The target is a PemK-like protein from the Terrabacteria group of bacteria. Its site is a stretch of strands and adjoining loops, where hydrophobic side chains lie among lysines and arginines.

Target sequence: MHEPEVYDVWLMRVEFPDHPGVGKIRPVIVTRVEGDRVSGIVVKVTSVTTWNGPGDVPLLDWRQEGLYKPSVARCSQRFWFGDGDLLKYFGRLSLRDANDLDAGLDATGDIPPHRQSRP

Starting minibinder, 72 residues: MEEIFRKLSNEQFISFIDLLEQFKRNGTIDLREAMRIIKSVARSNGLSDSEMERYYRDMMDIIKNRPDLFDD

Folding the sequences together gives this model.
């Protein structure tokens, strides 16, 4: 397994605050990697493409990025990841999707990422 | 569990998702397709017979008991 890099697309278990300990497995995009090279911050990827909330970034090149259906990066839903949390590498964002992601992150400011309970 | 997803290629993951979605839609599992996925994963990762059997059980358990696992 290669080390995580910014703009990587991975599979990861994510929990929502209203259901702690209940998780889903979703694609995520790495937005920050810490100095230990195994932890950082991701944003959630969703296939519910009808939302237009702040920081929703359509992934125009989702096929080449390893995703299996049309997808949106939801920059408002941020999570810490640690060593072993990233399950499977899908690919990397295209240049244009990475630029749009950066704009979506800027538009949502410094929303604090969620810390998850461990299984 | 979640560990089974570490061994999947993108194509194998898509095949697994298709199988899961078929179960959600129809309540049935296409066993030929399930076996095809398992054999492909075993070949790609060099799994022993016992590892392949464990992988199969874990895959079937997820489909039957957590069909919601990948929902948004």
């Amino acid at each position: 397994m290669h080390e995580p890099e910014v703009y990587d697309v991975w599979l990861m278990r994510v929990e929502f605050p209203d259901h702690p300990g209940v998780g889903k497995i979703r694609p995520v995009i790495v937005t920050r990697v810490e100095g230990d090279r195994v932890s950082g911050i991701v944003v959630k990827v969703t296939s519910v493409t009808t939302w237009n909330g702040p920081g929703d970034v359509p992934l125009l090149d989702w096929r080449q990025e390893g995703l299996y259906k049309p997808s949106v990066a939801r920059c408002s839903q941020r999570f810490w990841f640690g060593d072993g949390d990233l399950l499977k590498y899908f690919g990397r964002l295209s240049l244009r999707d990475a630029n749009d992601l950066d704009a979506g992150l800027d538009a949502t400011g410094d929303i604090p990422p969620h810390r998850q309970s461990r299984p | 569990m979640e560990e089974i997803f570490r061994k999947l290629s993108n194509e194998q993951f898509i095949s697994f998702i298709d199988l899961l979605e078929q179960f959600k839609r129809n309540g049935t599992i296409d066993l030929r397709e399930a076996m095809r996925i398992i054999k492909s994963v075993a070949r790609s990762n060099g799994l022993s017979d016992s590892e392949m059997e464990r992988y199969y059980r874990d895959m079937m358990d997820i489909i039957k008991n957590r069909p919601d696992l990948f929902d948004d």

All structures here are models, and every effect on binding is predicted from them rather than measured. The binder meets the site through its first two helices, the loop between them and its C-terminal tail. Mutated residues always belong to the binder, and their contact partners to the target. Each round alters the current lead, initially the starting design.

Round 1 combines R6M, N10D and E21N. In helix 1, R6 hydrogen-bonds to the backbone of target G84 and L86; in helix 2, N10 bonds to K88 and the F90 backbone, and E21 pairs with K69. The variant is predicted to bind far less strongly than the current lead. It has no reliable placement, perhaps because several polar links change together.

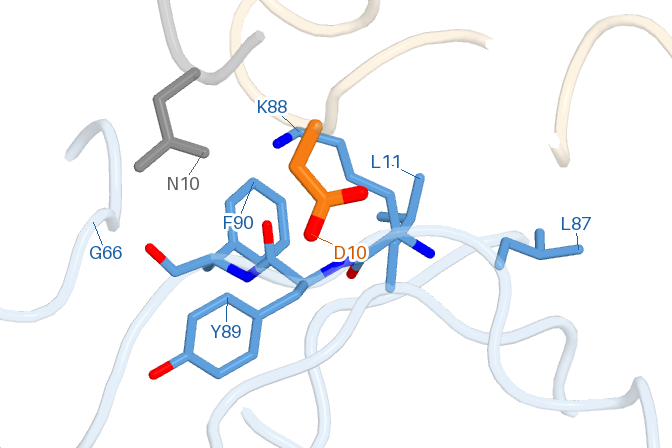
N10D near target K88, Y89 and F90, with the old side chain gray, the new one orange and target residues blue. Dashes in these pictures mark polar contacts in a single prediction; the description keeps to bonds found in a majority of the models.

Round 2 makes S9A, F13M and L69A. Loop residue S9 grazes target K88, F13 in helix 2 nestles among L11, Y68, K88 and F90, and tail residue L69 lies against I25. These mutations leave a much weaker predicted binder. Its position is uncertain, but reduced hydrophobic coverage is a plausible cause.

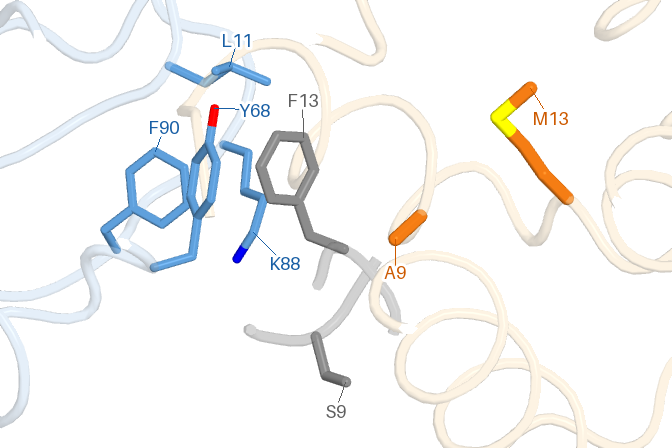
F13M and S9A beside target L11, Y68, K88 and F90.

Round 3 tests E2D, R66Y and F70Y. E2 in helix 1 salt-bridges target R13 and touches I25 and L87; in the tail, R66 bonds to the G23 backbone and F70 covers L11 and I25. The computed verdict is a large loss. D2 keeps the bridge but leaves I25, Y66 makes no lasting contact, and Y70 trades L11 for P27 and Y68, suggesting a displaced tail.

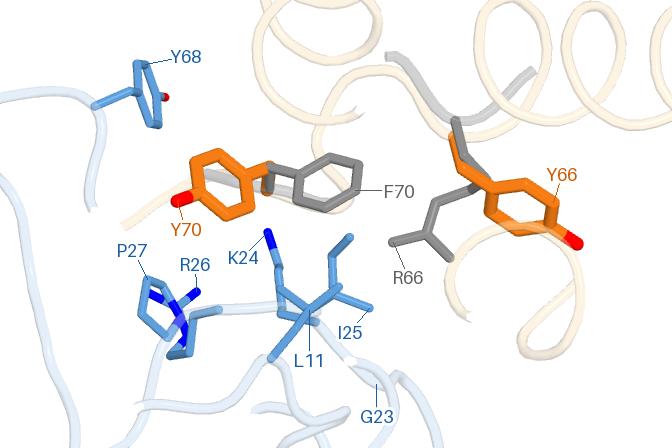
F70Y and R66Y with target L11, G23, I25, P27 and Y68.

Round 4 introduces R6V, E21V and R66Q, replacing side chains that link to target K69 and the backbone of G84, L86 and G23. They are predicted to render the binder far less potent. No dependable arrangement emerges, possibly because valine cannot supply side-chain hydrogen bonds or salt bridges.

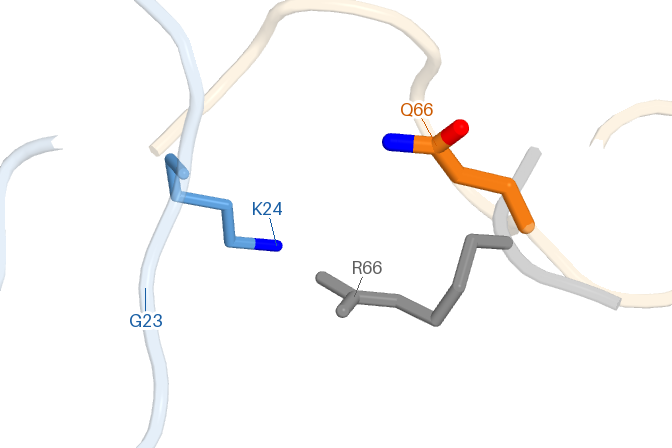
R66Q beside target G23 and K24.

Round 5 joins E2D, D68T and F70Y. Tail residue D68 salt-bridges target K24, while E2 and F70 both touch I25. This binder is expected to bind far less avidly than the current lead. T68 touches K24 without the bridge, and Y70 takes over L69's backbone pairing with target I25, so the tail appears to slip out of register.

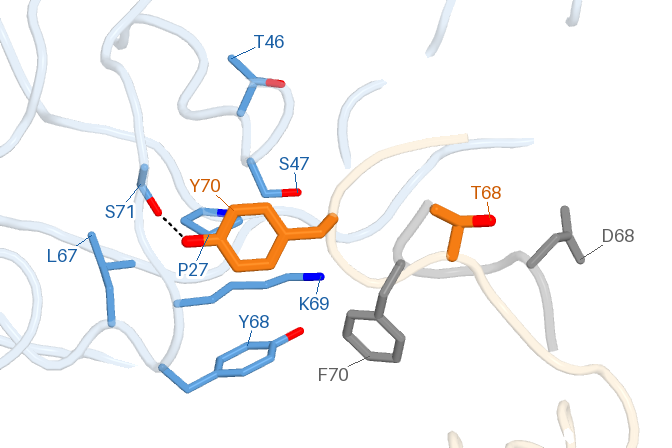
F70Y and D68T with target P27, T46, S47, Y68 and S71.

Round 6 makes N10V, F13E and L69K, where N10 and F13 meet target K88 and F90, and L69 meets I25. The variant is predicted to show much weaker binding. Its contacts cannot be assigned, but placing charges against hydrophobic surface is probably costly.

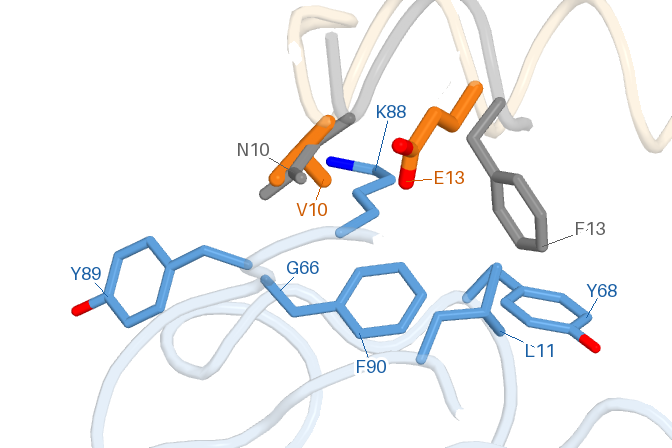
N10V and F13E near target L11, Y68, K88 and F90.

Round 7 tries R6I, F13T and D68Q, whose original residues touch target L87, the patch around L11, and K24, respectively. The variant is computed to bind far less strongly, with no trustworthy model of the complex. Threonine may be a poor substitute for a broad nonpolar ring.

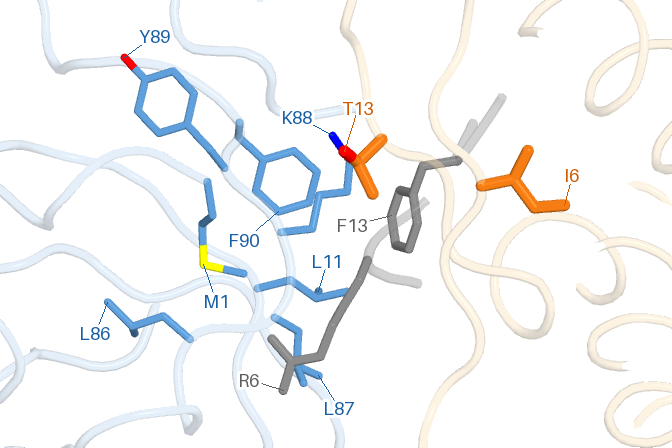
F13T and R6I with target L11, L87, K88 and F90.

Round 8 brings E2Q, L8R and R66L. E2 pairs with target R13, the loop backbone at L8 bonds to K88, and R66 reaches G23. The set is expected to leave a far weaker binder. Its placement is unresolved; removing an acid near R13 and adding a base near K88 could both be unfavorable.

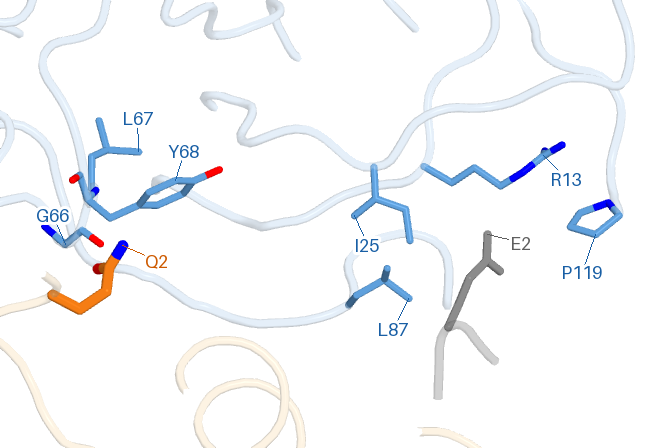
E2Q beside target R13, I25 and L87.

Round 9 combines E2M, F13Y and D72Y. E2 faces target R13, F13 faces L11 and Y68, and terminal D72 salt-bridges R26 while hydrogen-bonding to T46 and S47. The prediction is a large loss. No contacts can be trusted, though tyrosine could not reproduce the terminal aspartate's side-chain salt bridge.

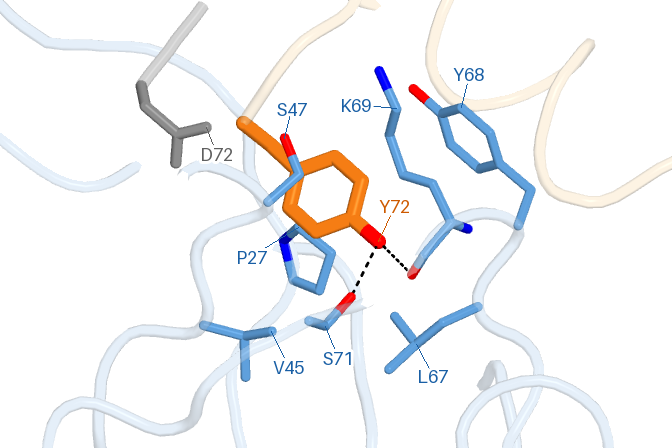
D72Y with target P27, V45, S47 and Y68.

Round 10 tests E2R, D68Q and D71A. E2 and D68 pair with target R13 and K24, and tail residue D71 skims K24 and R26. The mutations render the binder much less potent by prediction. It finds no clear position, plausibly because it loses acids facing a basic surface.

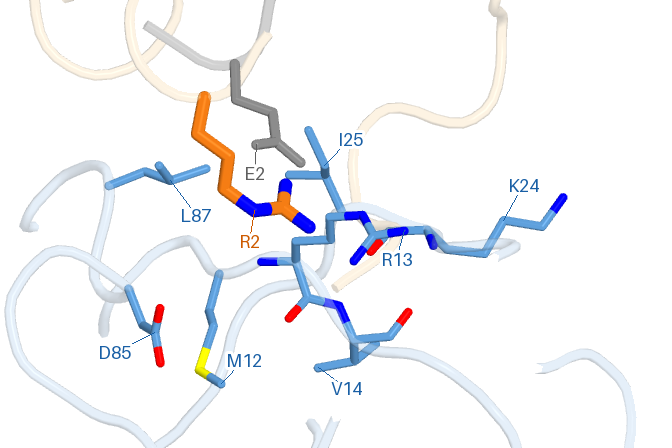
E2R near target R13, I25 and L87.

Round 11 makes F13Y, R66E and D72N, at positions whose partners include target Y68, G23 and R26, respectively. The binder is expected to attach far less avidly. Y13 loses Y68, E66 has no steady partner, and N72 leaves R26 to binder D71. Binder R6 also disengages, suggesting a shift across the interface.

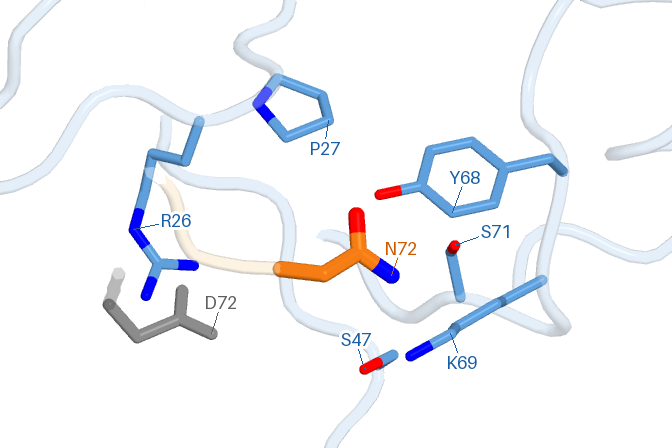
D72N with target R26, S47 and Y68.

Round 12 introduces E2F, K7Y and L8M. E2 contacts target R13, I25 and L87, K7 in helix 1 has no stable partner, and L8 bonds through its backbone to K88. The variant is predicted to bind more strongly, and it becomes the current lead with all three mutations. F2 meets the same partners without the salt bridge, Y7 stays free, and M8 keeps the backbone bond. A few contacts lapse elsewhere, including R66's bond to target G23. A nonpolar ring may suit I25 and L87, but its contribution is not isolated.

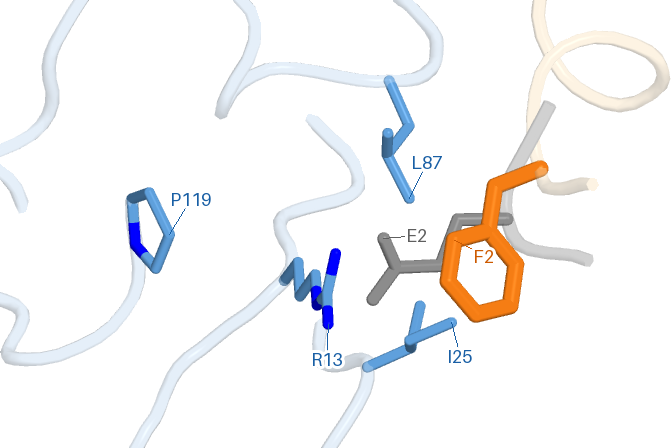
E2F beside target R13, I25 and L87.

Round 13 tries I14E, R66Y and D68H. I14 in helix 2 rests on target Y68, R66 now lacks a steady contact, and D68 bonds through its backbone to K24. The variant is predicted to bind about as strongly as the current lead, which stays. E14 and H68 preserve their contacts, although F70 leaves target L11. A backbone bond probably makes few demands on the side chain.

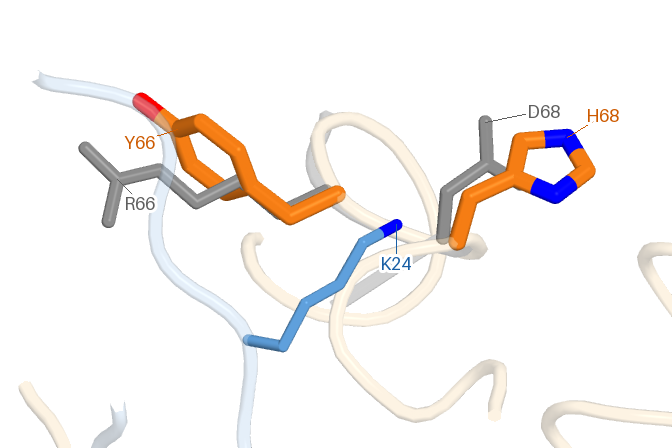
D68H and R66Y with target K24.

Round 14 combines F13L, I17V and D71N. F13 and I17 both touch target Y68 from helix 2, while D71 brushes K24 and R26. This is computed to leave a much weaker binder, with no settled geometry. The smaller helix side chains may cover Y68 poorly.

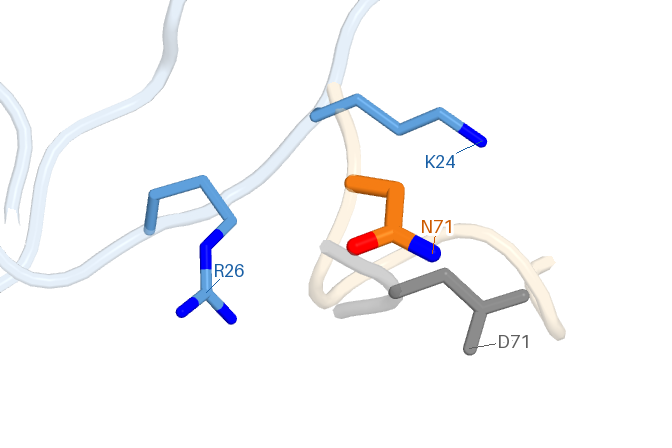
D71N near target K24 and R26.

Round 15 makes F2H, F13Y and D72L, altering the rings against target I25 and L11 and the acid paired with R26. The computed call is a large loss. Placement is unreliable, but more polar rings on hydrophobic patches and leucine in a polar niche are all plausible mismatches.

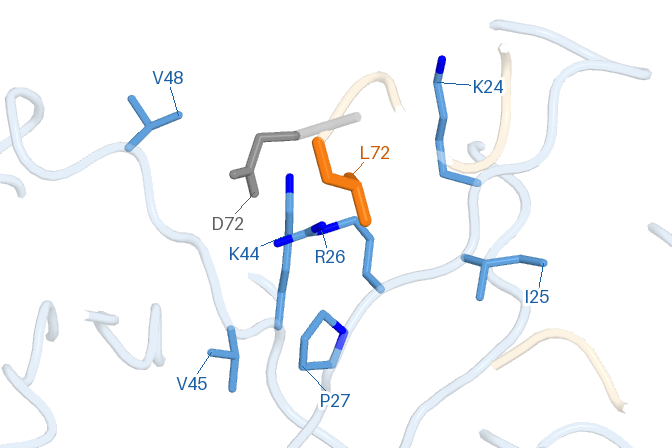
D72L with target R26, K44, V45 and V48.

Round 16 tests I14E, I17M and T28R. Both isoleucines lean on target Y68, while loop residue T28 has no persistent contact. The mutations are predicted to render the binder more potent, and all three pass into the current lead. E14 and M17 still touch Y68, R28 remains unengaged, and F70 leaves target L11. These contacts do not explain the gain.

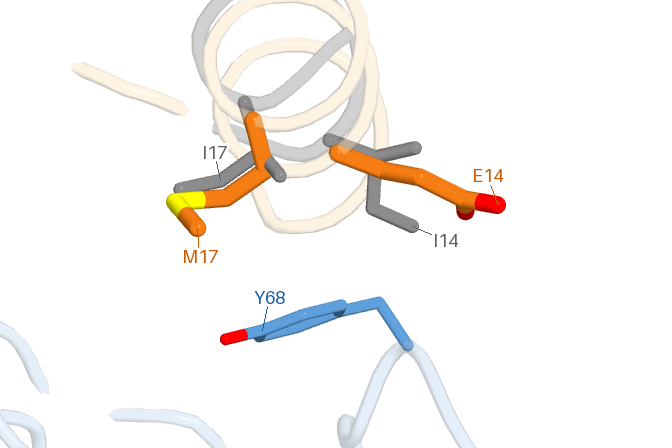
I14E and I17M beside target Y68.

Round 17 brings F2R, L69K and D72E. F2 and L69 share target I25, and D72 holds R26, T46 and S47. The binder is expected to bind far less avidly than the current lead. R2 disengages, binder K69 retains only its backbone pairing, and E72 keeps just a backbone bond to S47. Lost hydrophobic contact and a disrupted terminal network probably both contribute.

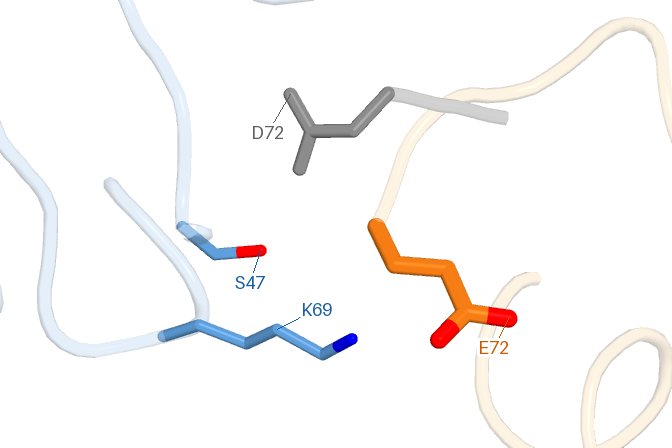
D72E with target S47 and K69.

Round 18 introduces F2L, E14M and R66H. F2 spans target R13, I25 and L87, E14 touches Y68, and R66 scarcely reaches G23. The variant is expected to show weaker binding. M14 retains Y68 and H66 is free, while L2 no longer reaches R13, hinting that the ring's breadth matters.

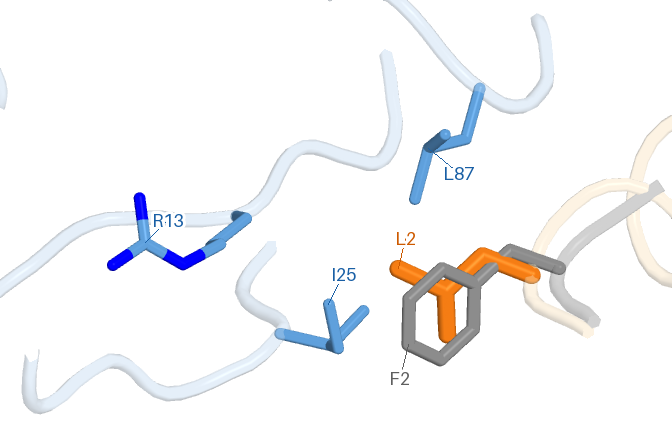
F2L beside target R13, I25 and L87.

Round 19 makes E21Q, D68E and L69I. E21 only grazes target K69, D68 bonds to K24, and L69 pairs with I25. The variant is predicted to bind less strongly than the current lead. Q21 is unengaged, E68 keeps its bond, and I69 adds contact with K24. F70 regains target L11 but loses its backbone bond to R26, so the tail may sit less favorably.

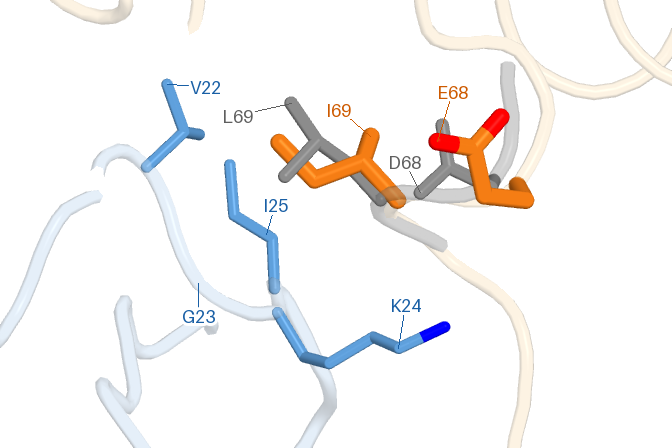
L69I and D68E with target G23, K24 and I25.

The best design overall comes from round 16 and carries E2F, K7Y, L8M, I14E, I17M and T28R. It is predicted to bind more strongly than the start, through a confidently modelled interface.

Final sequence: MFEIFRYMSNEQFESFMDLLEQFKRNGRIDLREAMRIIKSVARSNGLSDSEMERYYRDMMDIIKNRPDLFDD

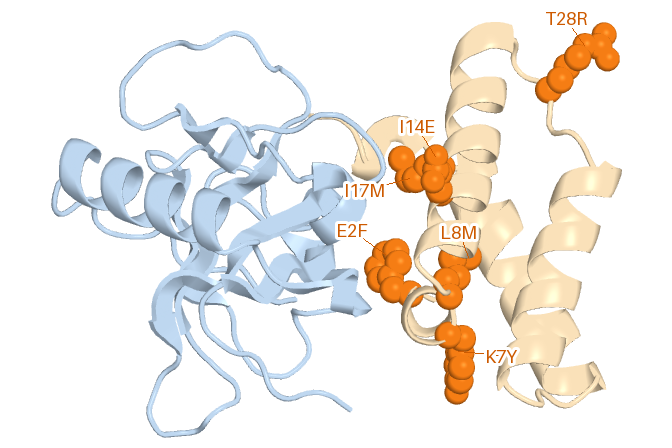
The final complex, with the target pale blue, the binder pale orange and side chains that differ from the start as orange spheres.

Because mutations always arrive in groups, preferences at single positions remain inferences. The predictions favor phenylalanine at binder position 2, against target R13, I25 and L87, and at position 13, among L11, Y68, K88 and F90. Binder F5 adds cover over target L11, while E14 and M17 lay flexible side chains on Y68. Binder N10 and the backbone at position 8 supply hydrogen bonds around target K88. In the tail, the models favor L69 and F70 along target I25 and R26, ending in a short acid, D72, that engages R26, T46 and S47.

Binder positions 14, 66 and 68 appear more tolerant. The changes to avoid are those that recur in predicted losses: replacing N10, F13 or D72 even conservatively, putting positive charge at position 2 or 69, and using tyrosine at position 70, where it accompanies a shift of the tail along the target strand.